Q: The target is a bacterial UspA domain-containing protein, with this sequence: MALSKILVAYDGSQAGASALDLAADIAGTNPNVKVDVVNVVAIPMLTDEQLISFASVLELMERDAKELLGKAVDHLDEIGLENEVETFMLNGTDPAIEISKLADQDSYDMVVIGSRGLGGIKGYLGSVGHKLLSICSKPVLVAK

The starting nanobody, numbered sequentially along its chain, is: EVQLVESGGGLVQAGGSLRLSCVASGIDLSRNTLAWYRQPPGNERDWVATIYKENGFYADSVKGRFTVSRDNAKNTLYLQMNSLEPEDTATYYCWDVDNMIWGQGTLVTVSS

Modelled complex:
């Protein structure tokens, strides 16, 4: 089974940075492996009317997500990754579903995620990660 | 274990005020998008307010009367509710939008 594509879910946390490092380590011996990064802008469950009122917040959140993805690419460059990298900004009420859909539709070989950020319980897997393990058809690696 | 625990609910007369708190344990709320929802008796949960960074956003029915805020040092989300009306009677829930975690709820009853 030859690796061709790895998807990293990145949220800007230290655990998310560890996920970037792990994906780069896995890919680093095979230059043909693409390492892609996704951020899901999590939005509250809203009616269509409420979503119109929320639009300015969503624009701010998406601007921040674009900046975050730029930092992820910079991080991969700093650690010396020369493999192909693409970034994806998605939005939705359920980040695990969005990540799983992307991984399936674009035929990724695995998804790499971080555990909870620095403020969380050591070894605790957040609800997004827990749900990914339940619904994602691809291997899911948790970076610590 | 990760928990969000609401408090501050109770019985209040119309026109009164309450402040709800949602204290997190096992997670750090400081960088997360957080929301308040409410569930009136016999109805579905309905969005009340969201805080993103330092900005609060509100449903039309509560705008001007409610204020969402947070204290990152205490890992706590707040909802200040002023000029309460009987229609505000509901169980209020905090919600971590990023992690999809609900609190258990705190009941607010507004009497006429």
């Amino acid at each position: 089974m030859a690796l061709s594509k790895i998807l990293v879910a990145y949220d800007g946390s230290q655990a998310g940075a560890s996920a970037l490092d792990l994906a780069a380590d896995i890919a680093g011996t095979n230059p043909n492996v693409k390492v892609d990064v996704v951020n899901v802008v999590a939005i509250p469950m809203l009616t269509d009317e409420q979503l119109i009122s929320f639009a300015s917040v969503l624009e701010l959140m998406e601007r921040d997500a674009k900046e975050l993805l730029g930092k992820a690419v910079d991080h991969l460059d700093e650690i010396g990754l020369e493999n192909e990298v693409e970034t994806f900004m998605l939005n939705g009420t359920d980040p695990a579903i969005e990540i799983s859909k992307l991984a399936d539709q674009d035929s990724y070989d695995m998804v790499v995620i971080g555990s909870r950020g620095l403020g969380g319980i050591k070894g605790y897997l957040g609800s997004v990660g827990h749900k990914l393990l339940s619904i994602c058809s691809k291997p899911v690696l948790v970076a610590k | 274990e990760v928990q969000l625990v609401e408090s501050g609910g109770g019985l209040v007369q119309a026109g009164g005020s309450l402040r709800l708190s949602c204290v997190a344990s096992g997670i750090d709320l400081s960088r997360n998008t957080l929301a308040w929802y409410r569930q009136p008796p016999g109805n579905e949960r309905d969005w009340v307010a969201t805080i993103y960074k330092e900005n609060g956003f509100y449903a039309d029915s509560v705008k001007g009367r409610f204020t969402v805020s947070r204290d990152n040092a205490k890992n706590t989300l707040y909802l200040q509710m002023n000029s309460l009306e009987p229609e505000d009677t509901a169980t209020y829930y905090c919600w971590d939008v990023d992690n999809m975690i609900w609190g258990q709820g705190t009941l607010v009853t507004v009497s006429s």

A: Every structure here is predicted, and every effect reflects a computed assessment of the interface rather than a measurement.

Q: What does the replacement W95P do in CDR3?

A: It is predicted to impair binding severely. Neither residue has a consistent target contact, but nearby the binder's Val97 loses target Ala42, and its Met100 loses target Asp94 and Pro95. Proline restricts the backbone and removes a large side chain, so it may distort the base of the loop. The starting design remains the reference, the best so far.

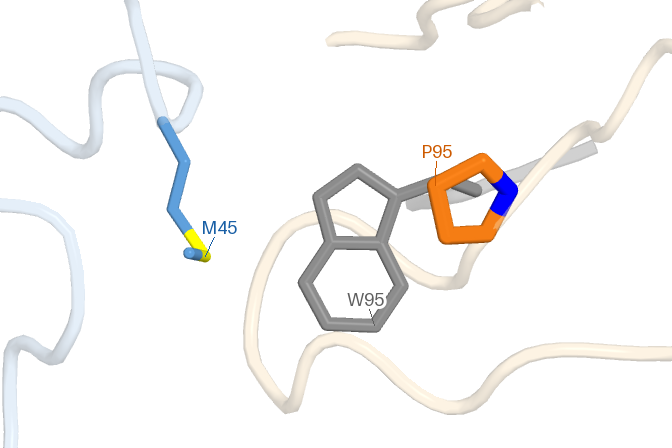
W95P is shown with target Met45, with the old side chain gray, the new one orange and the target blue. Dashes in these pictures mark polar contacts in a single prediction; some don't hold up in repeat predictions, and the text doesn't count them.

Q: What about Y52R together with N99F?

A: This variant underperforms badly in silico. In the reference, Tyr52 in CDR2 lies against target Leu60 and Met61 and hydrogen-bonds to Asp64, while Asn99 in CDR3 makes a backbone hydrogen bond to target Ser127. The variant cannot be placed reliably on the target, so its contacts are unknown, and neither replacement can be blamed alone.

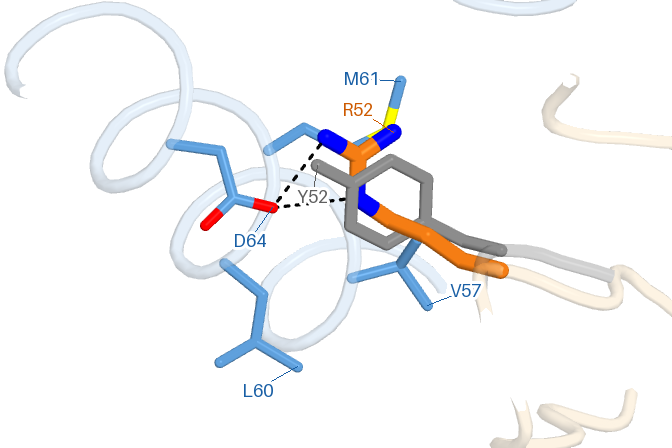
Y52R is shown with target Val57, Leu60, Met61 and Asp64.

Q: How do K53R and V97S fare?

A: The modelled interaction gets weaker. Arg53 in CDR2 keeps the lysine's salt bridge to target Asp64 and adds contact with Leu60. However, the binder's Val97 covers target Ala42, Ile43 and Pro44, whereas serine reaches only Ala42. Lost nonpolar packing is a plausible cause, though the two effects are not separated.

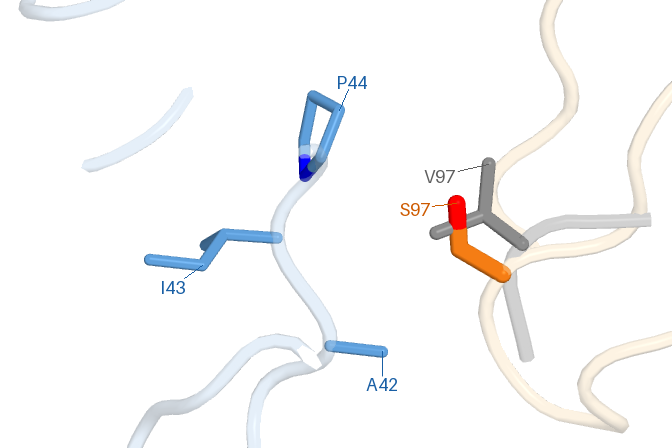
V97S is shown with target Ala42, Ile43 and Pro44.

Q: And Y52H with I101L?

A: The pair is far inferior by the score. Histidine keeps the hydrogen bond to target Asp64 and the contact with Met61, but loses Leu60. In CDR3, Ile101 only grazes target Ser127, and leucine finds no lasting partner. New contacts from binder Ile27, Thr33 and Lys53 do not compensate. The smaller, more polar ring may cover the target helix less well, although I101L could contribute.

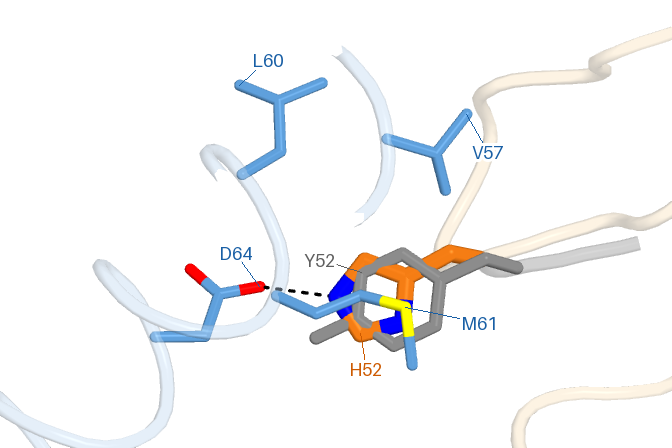
Y52H appears with target Val57, Leu60, Met61 and Asp64.

Q: What happens with I27G in CDR1?

A: It is predicted to be tolerated, with no real change, so the reference stays. Isoleucine only brushes target Arg116 and Gly119, and glycine still brushes Gly119, suggesting that this side chain contributes little.

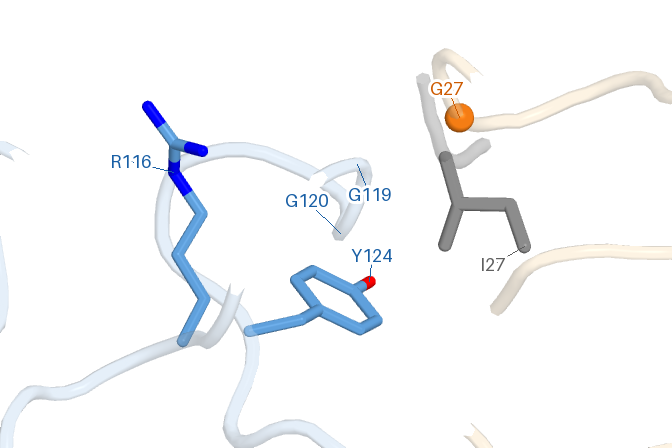
I27G is shown with target Arg116, Gly119, Gly120 and Tyr124.

Q: What comes of combining N55V and N99D?

A: This variant outperforms the reference in silico and takes its place. In CDR2, Asn55 has a marginal contact with target Leu60, and valine has no stable one. The binder's Asp99 keeps the backbone hydrogen bond to target Ser127. These contacts do not explain the gain or show which replacement supplies it.

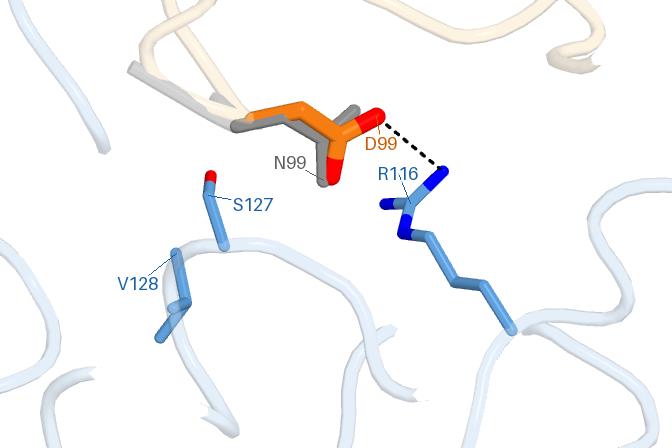
N99D is shown with target Arg116, Ser127 and Val128.

Q: On that background, what do V97T and D99Y do?

A: They are predicted to be very damaging. Threonine retains target Ala42 but loses Ile43 and Pro44. Tyrosine preserves the backbone bond to target Ser127 and rests against Gly126. In the framework, Trp47 gains target Phe54 while Trp102 loses target Met45. The thinner packing at position 97 resembles that with serine, but removing the aspartate may matter too.

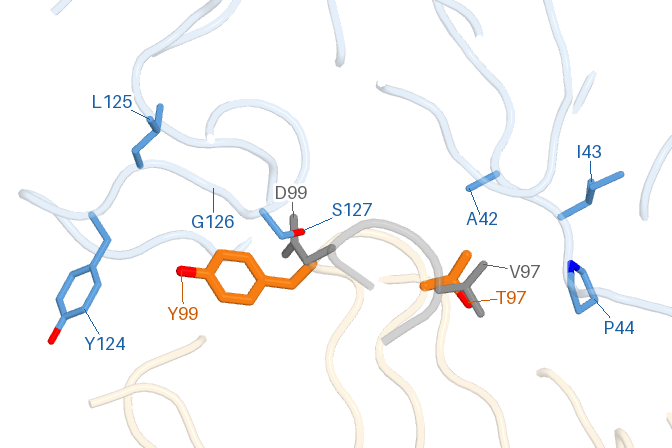
V97T and D99Y appear with target residues including Ala42, Ile43, Pro44, Gly126 and Ser127.

Q: How does F57L in CDR2 compare?

A: It is level by the score and is not kept. Phenylalanine contacts target Val57, and leucine reaches Ser53 and Phe54 as well. Touching more residues does not by itself strengthen predicted binding.

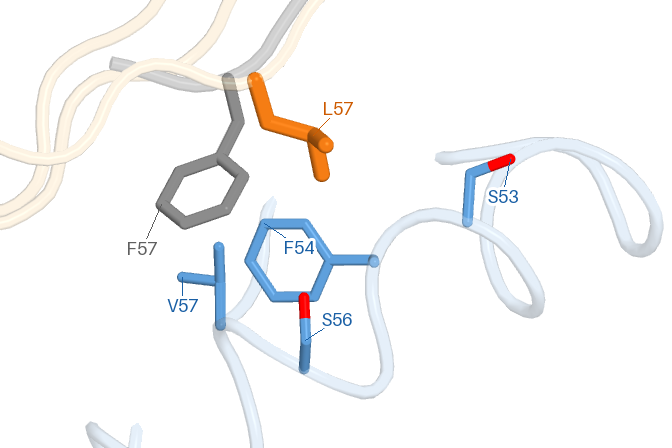
F57L is shown with target Ser53, Phe54, Ser56 and Val57.

Q: And F57D at the same position?

A: It is predicted to improve binding, and it joins the reference. Where phenylalanine meets only target Val57, aspartate also sits against Ser53, Phe54 and Ser56. It hydrogen-bonds to the target backbone at Ala55, Ser56 and Val57, and to the Ser56 side chain. Binder Trp47, Lys53 and Val55 also gain contacts with target Ser53, Leu60 and Ser56, respectively.

A carboxylate suits the exposed backbone NH groups often found where a helix begins. Since leucine offers similar packing without benefit, the hydrogen bonds are the likely source of the gain.

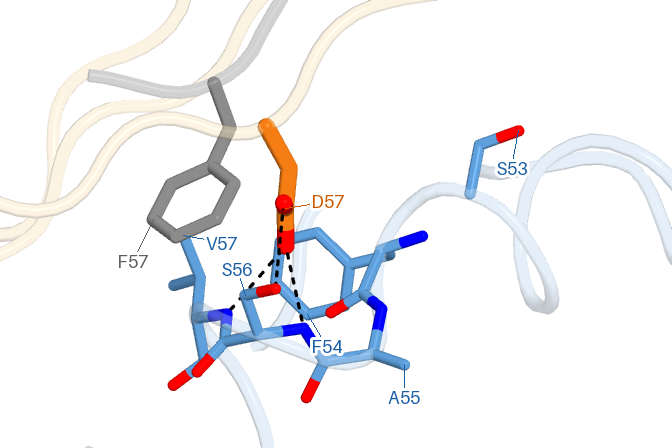
F57D is shown with target Ser53, Phe54, Ala55, Ser56 and Val57.

Q: What about the neighbouring replacement Y58D?

A: The modelled interaction weakens, so Tyr58 stays. Both residues merely skim target Ser53, which leaves the loss unexplained by contacts. The tyrosine might support the binder's own structure, or a further negative charge beside its Asp57 might be unfavorable.

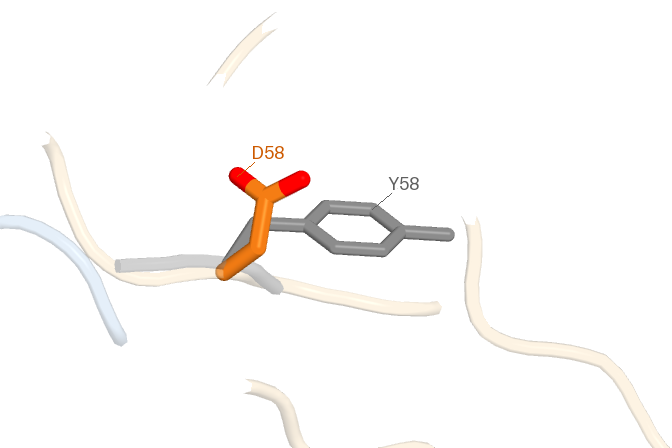
Y58D is shown with no target residue near enough to be drawn.

Q: What is the effect of I27L?

A: Predicted binding is essentially unchanged, and so is the reference. Here the binder's Ile27 rests against target Gly119, while leucine makes only glancing contact with Gly119 and Ile121. As with glycine, the position seems permissive.

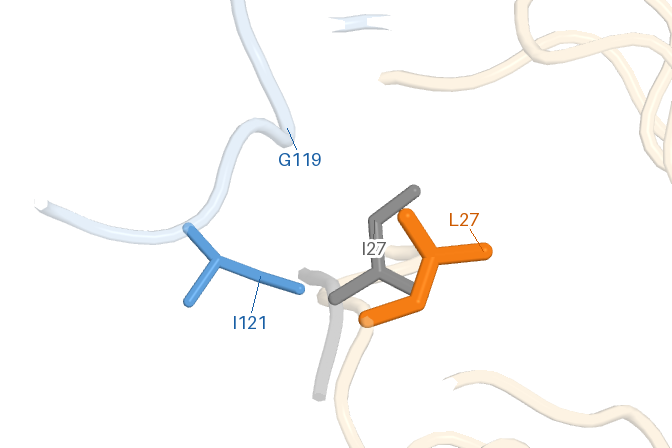
I27L appears with target Gly119 and Ile121.

Q: How does T50G with D98T turn out?

A: The pair is superior by the score and gives the new reference. Thr50 in CDR2 lies against target Phe54, whereas glycine only grazes Phe54 and Val57. At binder position 98, either residue lightly touches target Ala42 and Val128. The binder's Trp47 gains target Phe54, and its Trp102 loses target Met45. Glycine may make room for the aromatic rings to meet, or removing a charge near nonpolar residues may help, but neither replacement is assessed alone.

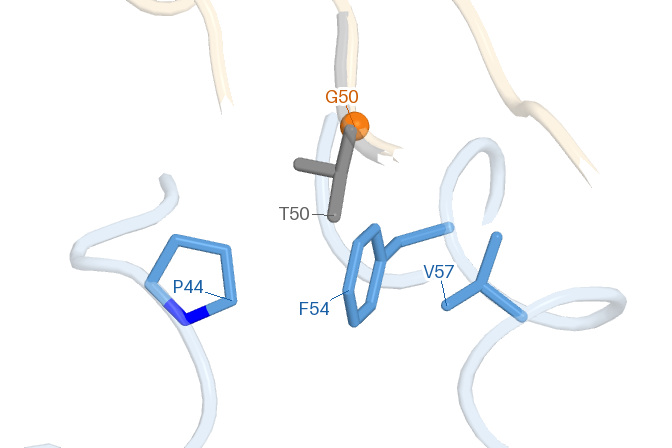
T50G is shown with target Pro44, Phe54 and Val57.

Q: What does D99E do?

A: It performs about the same in silico and is not adopted. Glutamate keeps both the negative charge and the backbone bond to target Ser127. A close approach of like charges, binder Asp60 and target Glu49, disappears without evident benefit.

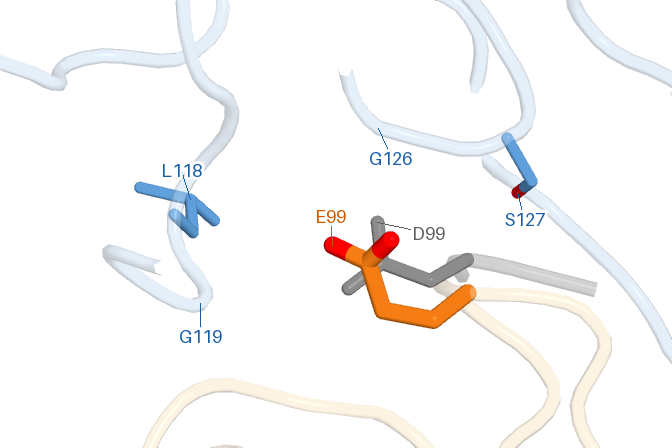
D99E is shown with target Leu118, Gly119, Gly126 and Ser127.

Q: And D99E combined with G26K?

A: The modelled interaction is about as strong as before, so the reference holds. Gly26 in CDR1 scarcely meets target Gly119, while lysine lies against target Ile121. Glutamate adds a hydrogen bond to target Ser127 alongside the backbone one. These long, flexible side chains may lose as much in freedom as they gain in contact.

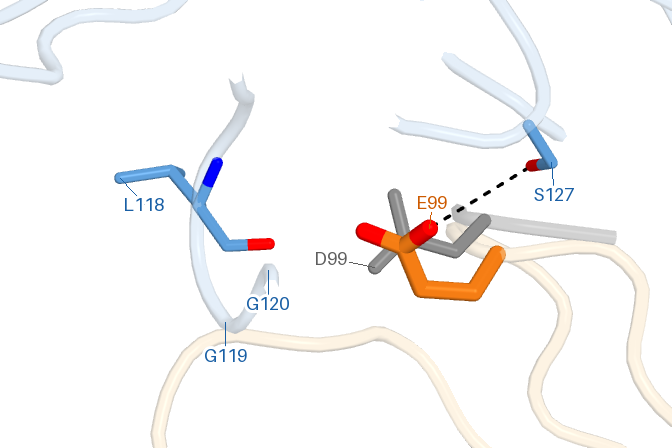
D99E appears with target Leu118, Gly119, Gly120 and Ser127.

Q: What happens with D57T and V97T?

A: Together they are predicted to impair binding greatly. Thr57 contacts target Phe54 and Val57 and bonds to the Ser53 backbone, but lacks the aspartate's hydrogen bonds to target Ser56 and Val57. The binder's Trp47 loses target Ser53 and Phe54, and its Lys53 loses Leu60, although its Tyr52 gains Val57. This time Thr97 keeps the valine's contacts with target Ala42, Ile43 and Pro44. That points toward the lost aspartate, without excluding a cost from a polar group at position 97.

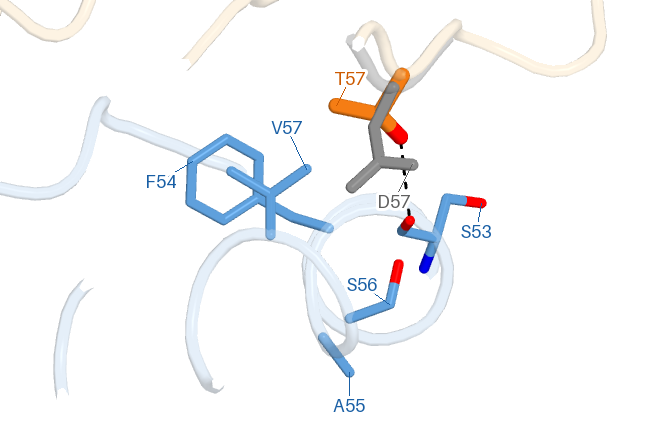
D57T is shown with target Ser53, Phe54, Ala55, Ser56 and Val57.

Q: Which design is best overall?

A: It carries T50G, N55V, F57D, D98T and N99D, far outperforms the start in silico, and has a confidently predicted interface. Its sequence is: EVQLVESGGGLVQAGGSLRLSCVASGIDLSRNTLAWYRQPPGNERDWVAGIYKEVGDYADSVKGRFTVSRDNAKNTLYLQMNSLEPEDTATYYCWDVTDMIWGQGTLVTVSS

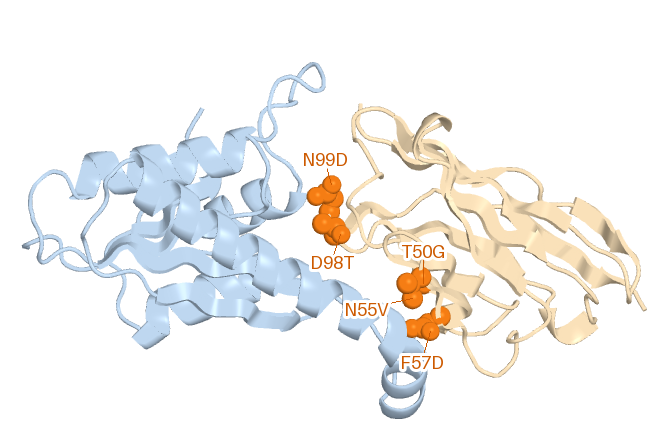
The final complex is shown with the target pale blue, the binder pale orange and the side chains that differ from the start as orange spheres.

Q: What does this target want from a binder?

A: The predictions favor aspartate at binder position 57, hydrogen-bonding to target Ser56 and Val57, which is the only gain traced to a single replacement. They also favor keeping Tyr52 against target Leu60, Met61 and Asp64, and nonpolar Val97 against target Ala42, Ile43 and Pro44, though that evidence comes from paired replacements. The same caution applies to Gly50 with Thr98, and to Val55 with Asp99, where glutamate serves about equally well.

The modelled interface also rests on the binder's positive Lys53 pairing with target Asp64, its aromatic Trp47 covering target Leu46, Gln50, Ser53 and Phe54, and its Tyr37 bonding to the backbone of target Met45.

The predictions argue against proline at binder position 95 and aspartate at 58 and, less directly, against arginine or histidine at 52, threonine at 57, polar residues at 97 and aromatic ones at 99. The CDR1 replacements tried make little predicted difference, even when they add contacts.